# Designing an antibody Fv against a Nitrospira beta-hydroxyacyl-ACP dehydratase

Target, beta-hydroxyacyl-ACP dehydratase from Nitrospira: MVHERVLSISHDHPSLAGHFPGYPVVPGVVLLNEVLDTLRRGSAVSPVVQGLPTVKFSSPLRPGEVVTIRVEEEGAGQATFSCRVDARLVASGTIEFMPGAMAHMERT

Starting Fv, with each chain numbered sequentially: VH: EVKLVESGEGLVKPGGSLKLSCAASGFTFSSYVMSWVRQTPEKRLDWVAYISRGGSSAYYADTVKGRFTISRDNARNTLYLQMSSLKSEDTAMYYCTRIYIGETTVYFDVWGTGTTVTVSS VL: DIVMTQSQKFMSTSVGDRVSVTCKASQNIYDDLAWYQQKSGQSPKVVIYSASTRYSGVPDRFTGSGSGTDFTLTISNVQSEDLAEYFCHQGDFIPLTFGGGTKLEIK

A model of the two together, with the target as the first chain:
């Protein structure tokens, strides 16, 4: 199952404290939180993220750029993700998670 | 004044082709993701496609994938929709639209006047 | 795909009344919902975005509410110029999808 969302981080985002002259950059953790949110929002039952076994940042994301986040569930609690501005790859990697039904059963 | 004006209306037989154009003015065209939305005779609104600011990435509704191509010419402030293998269900008013994309919201903030495509035998 | 459902196709009201148009999403879309107004012979125009934020120039008698899956557009003190069809729309996931529309008739 594939989940695709499009968004833009504003120049006013709190994570951009210290307004770098010329070329502010969105912190990697901010983008990764959006990736994880894409998996959570796309899943019928909220998954529990267990880790990000691989993450590669291929280029910086700047505020105001339109990024497309693609998360593809591969099965067995694994997903792949990519983040692109137009054709430019910003980030890619994998997500390890416990599916929502299993996460609920573990807590009971 | 922000303005979007479509052209290229036509009556086409099933299997035919048609190209729509949209002239943009009053804003920096290359700074916006642009889209086509259509309205069927039954008044349903269907998103058709959108294209990235630079024009290198495009996204399509499943119903038109492989038959329609969205493109843009940023030097001419023009959006295009190339339609081929047309079907009767493609009959609609086609709107050129501008998309607002924020952190948590995506919506069509500017709509053109519309151009009619009719597909019938 | 996220299905947007507007269960009322037609609603009839009178000038000065309060009317509510509803929209239901097939899954949680948080507040990524917009409302569009389309008057006869015109293009749609956005009136509400982010579920409850009025677009510039929209009278304050238009209010949006709801989150998650259940959303409402409320028009207080309805005016004759509010005769239109109203559509909801989700922008949370591609493909972008619309509700079927609700036609408001003014008597």
């Amino acid at each position: 199952m594939v989940h695709e969302r499009v968004l833009s981080i504003s120049h006013d985002h709190p994570s951009l404290a210290g307004h770098f002259p010329g070329y502010p950059v969105v912190p990697g953790v901010v983008l990764l939180n959006e990736v994880l949110d894409t998996l959570r929002r796309g899943s019928a039952v909220s998954p529990v993220v267990q880790g990000l076994p691989t993450v590669k940042f291929s280029s910086p994301l700047r505020p105001g750029e339109v990024v497309t986040i693609r998360v593809e569930e591969e099965g067995a609690g694994q997903a792949t993700f990519s983040c692109r501005v137009d054709a430019r790859l910003v980030a890619s990697g994998t997500i390890e998670f416990m599916p929502g039904a299993m996460a609920h059963m573990e807590r009971t | 004044e922000v303005k979007l004006v479509e052209s290229g209306e036509g009556l086409v037989k099933p299997g035919g082709s048609l190209k729509l154009s949209c002239a943009a003015s009053g804003f920096t065209f290359s700074s916006y993701v642009m889209s086509w939305v259509r309205q069927t005779p039954e008044k349903r609104l269907d998103w058709v496609a959108y294209i990235s600011r630079g024009g290198s990435s495009a996204y399509y509704a499943d119903t038109v994938k492989g038959r329609f191509t969205i493109s843009r010419d940023n030097a001419r402030n023009t959006l295009y929709l190339q339609m081929s293998s047309l079907k009767s269900e493609d009959t609609a008013m086609y709107y050129c639209t501008r998309i607002y994309i924020g952190e948590t919201t995506v919506y069509f903030d500017v709509w053109g006047t519309g151009t009619t495509v009719t597909v019938s035998s | 795909d996220i299905v947007m459902t507007q269960s009322q196709k037609f609603m009839s009201t009178s000038v000065g009344d309060r009317v509510s148009v509803t929209c239901k999403a097939s899954q949680n879309i948080y507040d990524d919902l917009a409302w569009y107004q389309q008057k006869s012979g015109q293009s749609p125009k956005v009136v509400i975005y982010s579920a409850s934020t009025r677009y510039s120039g929209v009278p304050d008698r238009f209010t949006g509410s709801g989150s998650g899956t259940d959303f409402t557009l409320t028009i207080s003190n309805v005016q004759s110029e509010d005769l239109a069809e109203y559509f909801c729309h989700q922008g949370d996931f591609i493909p972008l999808t619309f509700g079927g529309g609700t036609k408001l008739e003014i008597k």

All structures here are computed models, and the binding outcomes drawn from them are predictions, not measurements.

## H:E103T

We mark antibody residues H: (heavy) or L: (light) and leave target residues unprefixed. H:E103, in CDR-H3, makes a main-chain hydrogen bond with target S8 and lies against I9. The computed result for H:E103T is much weaker binding than the starting design, our baseline. No reliable pose emerges. Threonine has the same backbone groups, so the trouble presumably comes from its shorter, uncharged, beta-branched side chain.

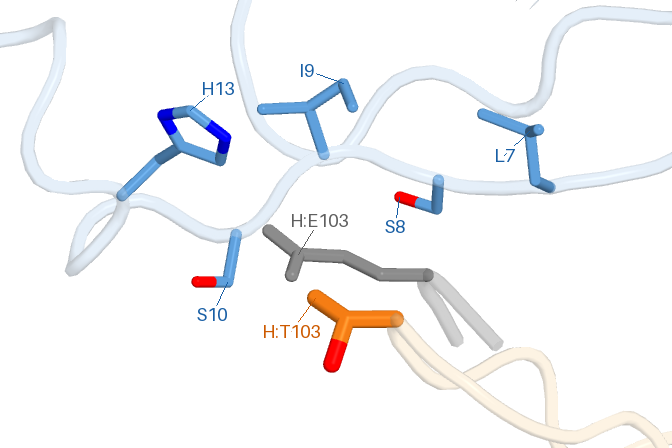
H:E103T laid onto the earlier pose near target S8, I9 and H13, with the old side chain gray, the new one orange and target residues blue. Each close-up shows one of several predicted models, with close polar atoms joined by dashes; only those that persist from model to model count as bonds in the text.

## H:I101F

H:I101, also in CDR-H3, nestles against a hydrophobic patch formed by target V6, L7 and V66. The H:I101F variant is predicted to perform far worse than the baseline, and it cannot be placed with confidence. Phenylalanine is hydrophobic too, so the likely problem is fitting a large, rigid ring into this space.

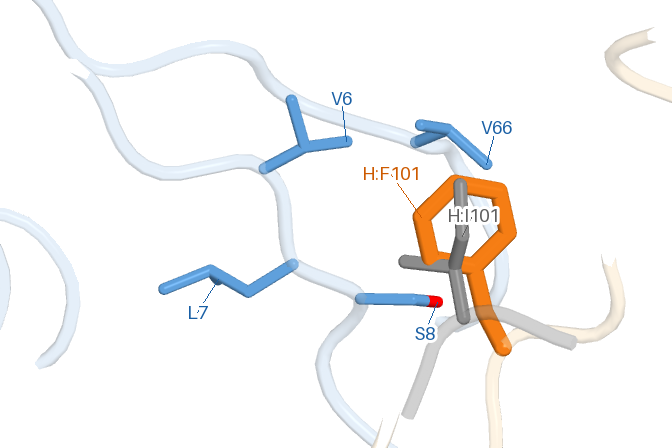
H:I101F with target V6, L7, S8 and V66.

## L:L96F

L:L96, in CDR-L3, has no consistent contact with the target. One would expect the L:L96F variant to bind more tightly than the baseline. The ring just grazes target V6. That light touch hardly explains the gain, though the extra bulk may fill space at the edge of the hydrophobic patch. L:L96F joins the baseline.

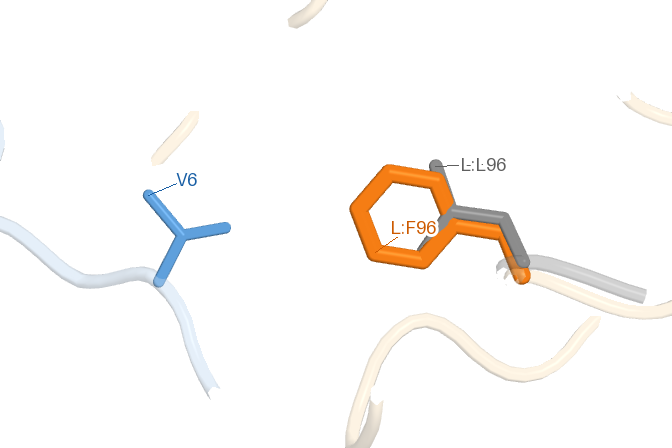
L:L96F with target V6.

## H:S56R

H:S56, in CDR-H2, hydrogen-bonds to target D86 through both its backbone and its hydroxyl, and also to the backbone of A87. The predicted binding of H:S56R parallels the baseline, so we keep serine. Arginine preserves the backbone bond and rests against D86 and A87 without forming a salt bridge. The added packing may roughly repay the lost hydroxyl bonds.

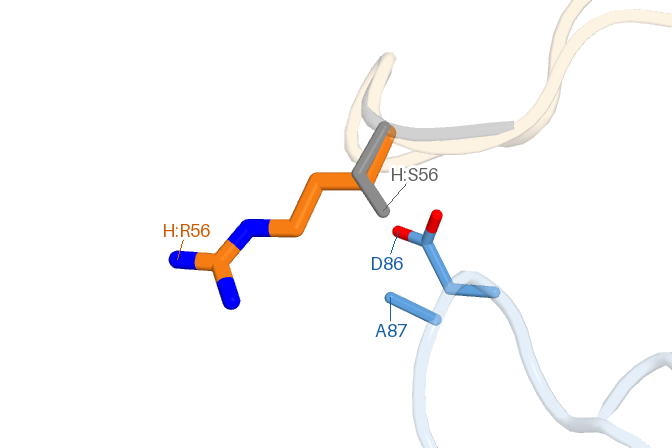
H:S56R with target D86 and A87.

## H:E103V

This mutation returns to the glutamate that pairs with the main chain of target S8 and touches I9. For H:E103V, the computed call is strongly unfavorable, and no trustworthy pose is found. Valine and threonine have similar shapes but different polarity, which suggests that both lack glutamate's reach or charge, or that their branching disturbs the loop.

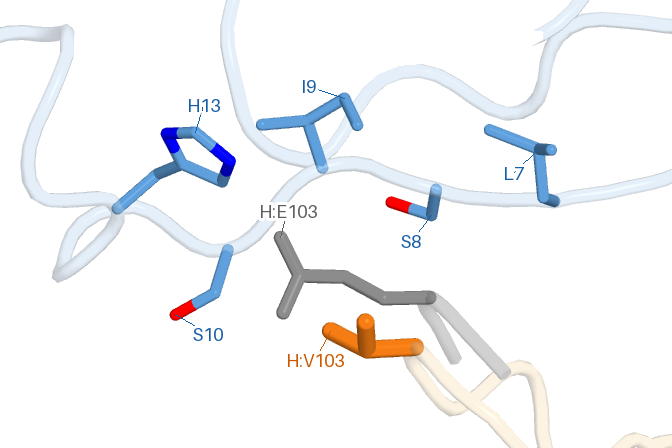
H:E103V laid onto the earlier pose near target S8, I9 and H13.

## H:G102D/L:Y30P

H:G102 makes another main-chain bond to target S8, while L:Y30, in CDR-L1, leans on R41. With H:G102D/L:Y30P, predicted binding stays about the same, and the baseline stands. Aspartate keeps the S8 bond and proline still touches R41. Elsewhere, L:F93 picks up target T38 and H:S57 loses its packing against D86. Neither original side chain appears essential, although opposing effects could be cancelling.

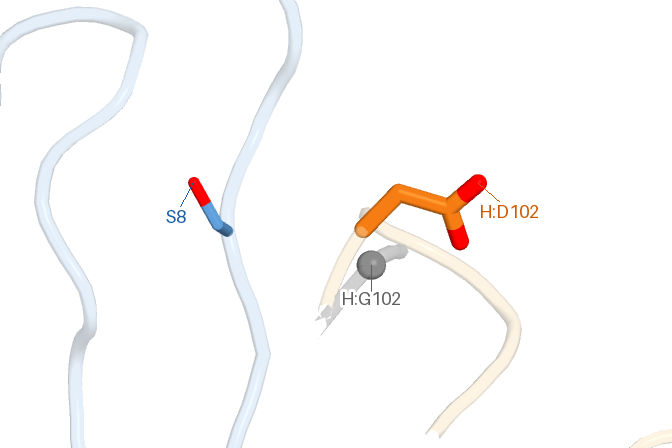
H:G102D with target S8.

## L:F93W

L:F93, in CDR-L3, sits between target strand residues H3 and R5 and helix residues R41 and G42. The calculation gives much weaker binding for L:F93W. Yet the indole retains all those neighbors and adds E4 and T38, so the contacts do not explain the loss. The larger ring may be crowded between strand and helix.

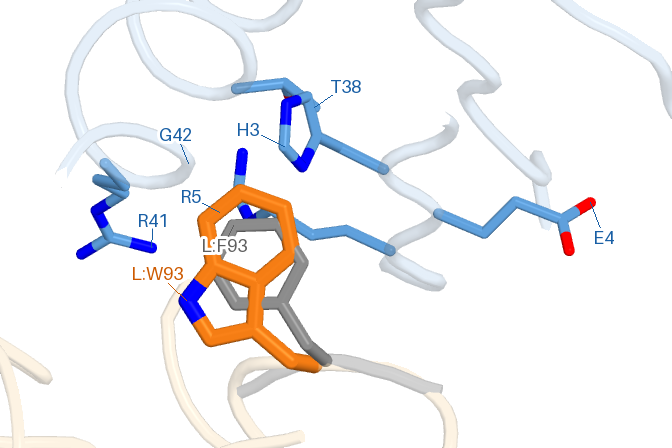
L:F93W with target H3, E4, R5, T38, R41 and G42.

## H:S52D/L:F93I

H:S52, in CDR-H2, packs against target D86 and hydrogen-bonds to it, while L:F93 spans H3, R5, R41 and G42. The H:S52D/L:F93I variant performs worse than the baseline in the prediction. The new aspartate puts a negative charge beside D86, and H:S56 loses a hydrogen bond to that residue. Isoleucine no longer reaches target H3, although neighboring L:I94 gains contact with R5. Repulsion and poorer packing are both plausible causes, and we cannot separate them.

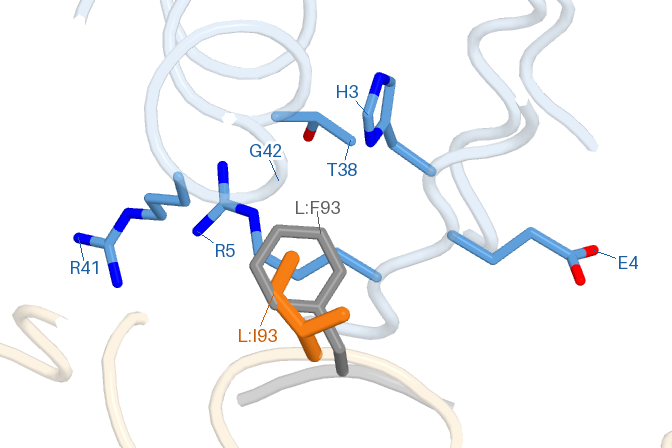
L:F93I with target H3, R5, R41 and G42.

## H:S52A/H:S56R

Both serines hydrogen-bond to target D86, and H:S56 also bonds to the A87 backbone. We would expect H:S52A/H:S56R to bind more tightly than the baseline. Alanine still packs against D86, and arginine keeps its backbone bond while lying along D86 and A87. Both hydroxyls are gone, and H:S57 loses its bond to the D86 backbone.

Since H:S56R alone was neutral, the gain points to H:S52A or to the combination. Perhaps a small nonpolar group lets the loop settle better around D86, but the contacts do not establish that. Both mutations enter the baseline alongside L:L96F.

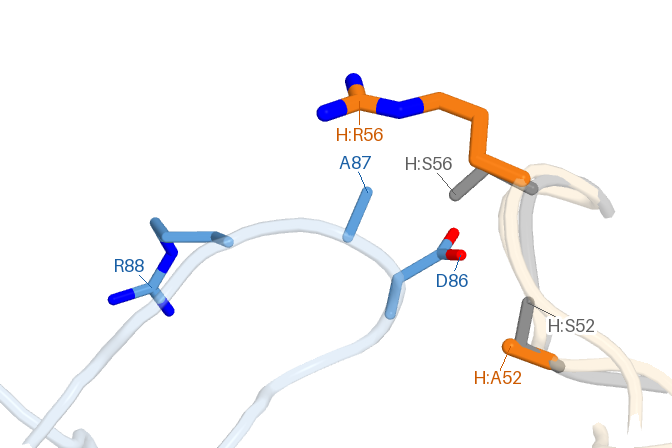
H:S52A/H:S56R with target D86, A87 and R88.

## H:I99L/H:T104D

H:I99 and H:T104 flank the contacting stretch of CDR-H3, and neither holds a steady contact with the target. The modeled binding of H:I99L/H:T104D matches the baseline, and the pair is not adopted. The replacements also stay clear of the target, which probably explains the indifference.

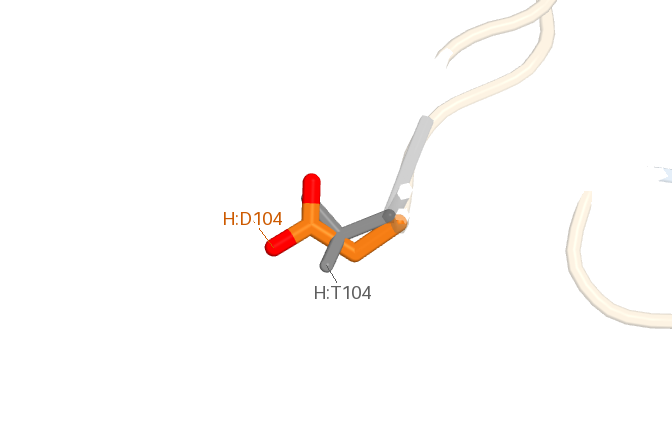
H:T104D, with no target residue close enough to draw.

## H:S57N/H:I101L

H:S57 packs against target D86 and bonds to it through backbone and side chain, while H:I101 occupies the V6, L7 and V66 patch. The prediction for H:S57N/H:I101L is strongly unfavorable, with no dependable pose. Asparagine may crowd D86, or leucine's different branching may fit the patch poorly. Either mutation, or both, could be responsible.

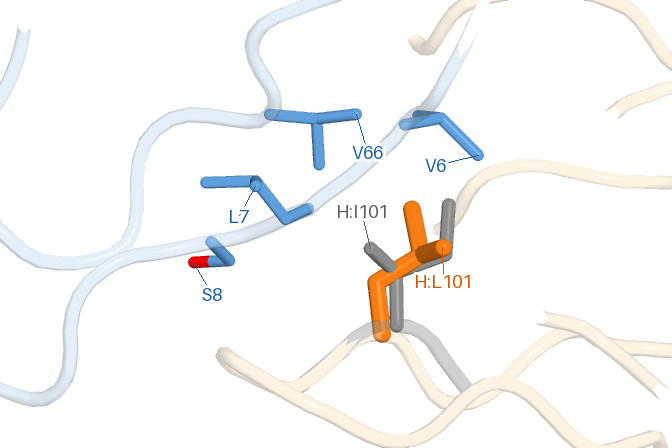
H:I101L with target V6, L7, S8 and V66.

## H:I99L

Here H:I99, which makes no lasting target contact, is mutated alone. Binding probably persists unchanged for H:I99L, according to the model, so isoleucine stays. Leucine makes no stable contact either, and this conservative swap appears to leave the loop's binding role intact.

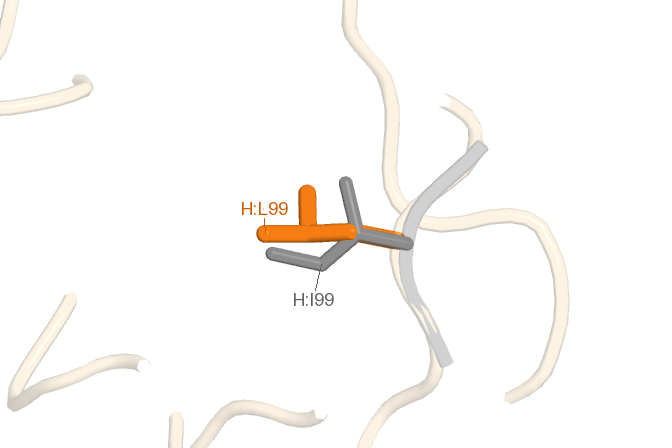
H:I99L, with no target residue near enough to show.

## H:S57A/H:I101V

These mutations revisit the serine bonded to target D86 and the isoleucine against V6, L7 and V66. Computed binding for H:S57A/H:I101V is essentially unaltered, and we retain the baseline. Alanine loses the hydroxyl bond but keeps the backbone bond and the packing. Valine still reaches all three hydrophobic partners. It shares isoleucine's beta branch, which phenylalanine and leucine lack, so a compact, branched shape may be what this patch prefers.

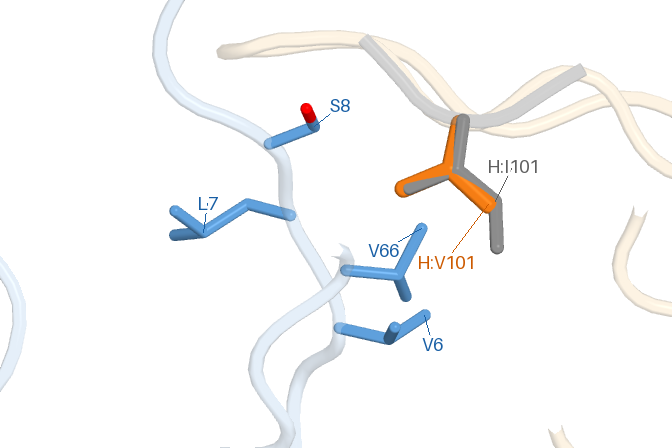
H:I101V with target V6, L7, S8 and V66.

## H:G54A/H:I101F

H:G54, in CDR-H2, offers a backbone hydrogen bond to target D86, and H:I101 covers V6, L7 and V66. The H:G54A/H:I101F variant is predicted to fare far worse than the baseline. Alanine maintains the D86 bond, while phenylalanine touches V6 and V66 but loses L7. Because H:I101F was already damaging alone, the ring is the likelier culprit, and the effect of H:G54A remains unresolved.

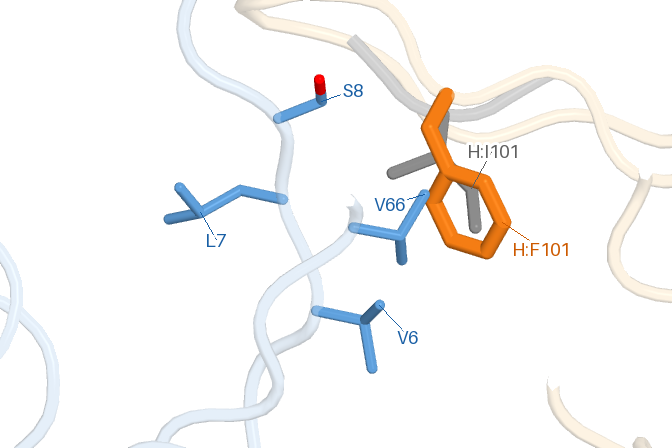
H:I101F with target V6, L7, S8 and V66.

## H:T104D

H:T104, which has no persistent partner on the target, now changes by itself. One would expect H:T104D to bind about as tightly as the baseline, and it is not carried forward. The aspartate finds no partner either, so its charge probably sits too far from the target to matter.

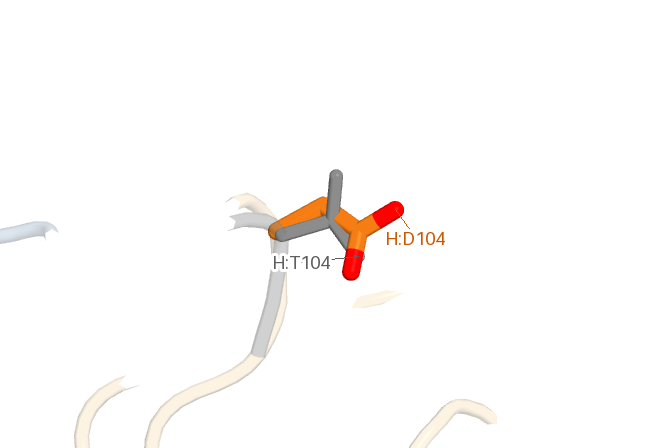
H:T104D, with no target residue in drawing range.

## H:Y50W/H:G102F

H:Y50, in CDR-H2, only brushes target V6 and T68, while H:G102 bonds to the S8 main chain. Predicted binding for H:Y50W/H:G102F is on par with the baseline, which remains in place. Tryptophan packs against V6, and phenylalanine gives up the S8 bond to lie against target S10. H:E103 gains hydrogen bonds to S8 and S10, and H:S57 recovers its bond to the D86 backbone. The rearrangement seems to return about as much as it costs.

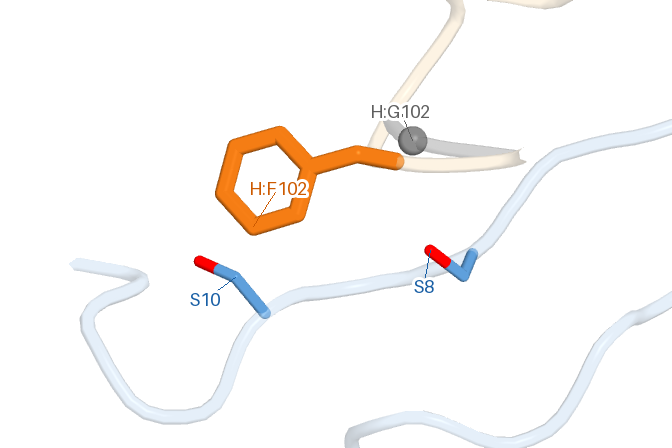
H:G102F with target S8 and S10.

## H:E103L

In the current baseline, H:E103 pairs with the target S8 backbone, touches I9 and hydrogen-bonds to H13, despite lying near the negatively charged E34. The computed verdict on H:E103L is strongly unfavorable. The Fv adopts a different pose, with leucine against target H3, L39, E73 and F97 and its backbone bonded to E73.

Leucine has no beta branch, so branching alone cannot explain all three losses at this position. What threonine, valine and leucine all lack is a long side chain ending in a carboxylate, and the bond it makes to H13 may help fix the pose.

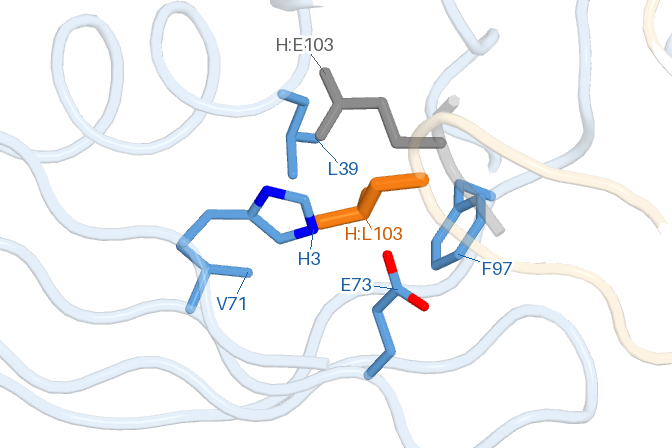
H:E103L, with the old binder laid onto the new pose, near target H3, L39, E73 and F97.

## What the predictions favor against this target

The best design carries H:S52A/H:S56R/L:L96F. It has a confidently modeled interface and is predicted to bind far better than the starting Fv.

Final Fv: VH: EVKLVESGEGLVKPGGSLKLSCAASGFTFSSYVMSWVRQTPEKRLDWVAYIARGGRSAYYADTVKGRFTISRDNARNTLYLQMSSLKSEDTAMYYCTRIYIGETTVYFDVWGTGTTVTVSS VL: DIVMTQSQKFMSTSVGDRVSVTCKASQNIYDDLAWYQQKSGQSPKVVIYSASTRYSGVPDRFTGSGSGTDFTLTISNVQSEDLAEYFCHQGDFIPFTFGGGTKLEIK

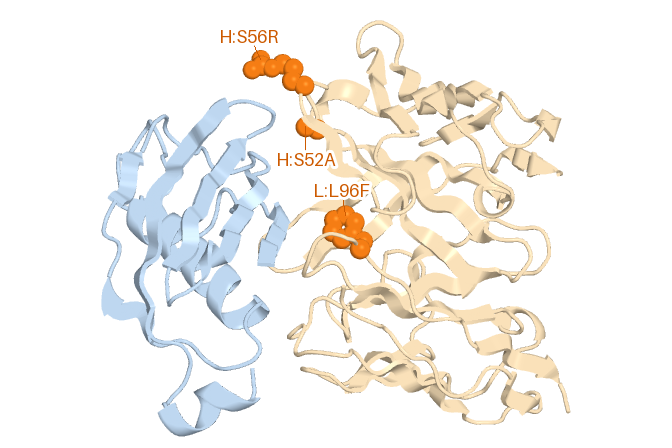
The final complex, with the target pale blue, the Fv pale orange and side chains that differ from the start as orange spheres.

In CDR-H3, the predictions favor a compact, beta-branched hydrophobic residue at H:101 against target V6, L7 and V66. Isoleucine suits it, valine is tolerated alongside H:S57A, and phenylalanine is best avoided. They also favor keeping H:E103, which engages S8, I9 and H13, over threonine, valine or leucine. H:102 is more accommodating, at least in paired mutations, and the substitutions tried at H:99 and H:104 make little difference.

CDR-H2 cradles target D86 with backbone hydrogen bonds from H:G54 through H:S57. Here the models prefer alanine at H:52 together with arginine at H:56, and accept a small residue at H:57. An acidic side chain beside D86 looks unwise, though that evidence comes from a double mutant.

On the light chain, the predictions favor phenylalanine at L:93, between the target's strand and helix, where tryptophan's added contacts come with much weaker modeled binding. Phenylalanine is also preferred at L:96, next to V6. L:D92 forms salt bridges with target R5 and R41, and L:I94 pairs with the E4 backbone. Neither was mutated, so the case for keeping them rests on the modeled structure alone.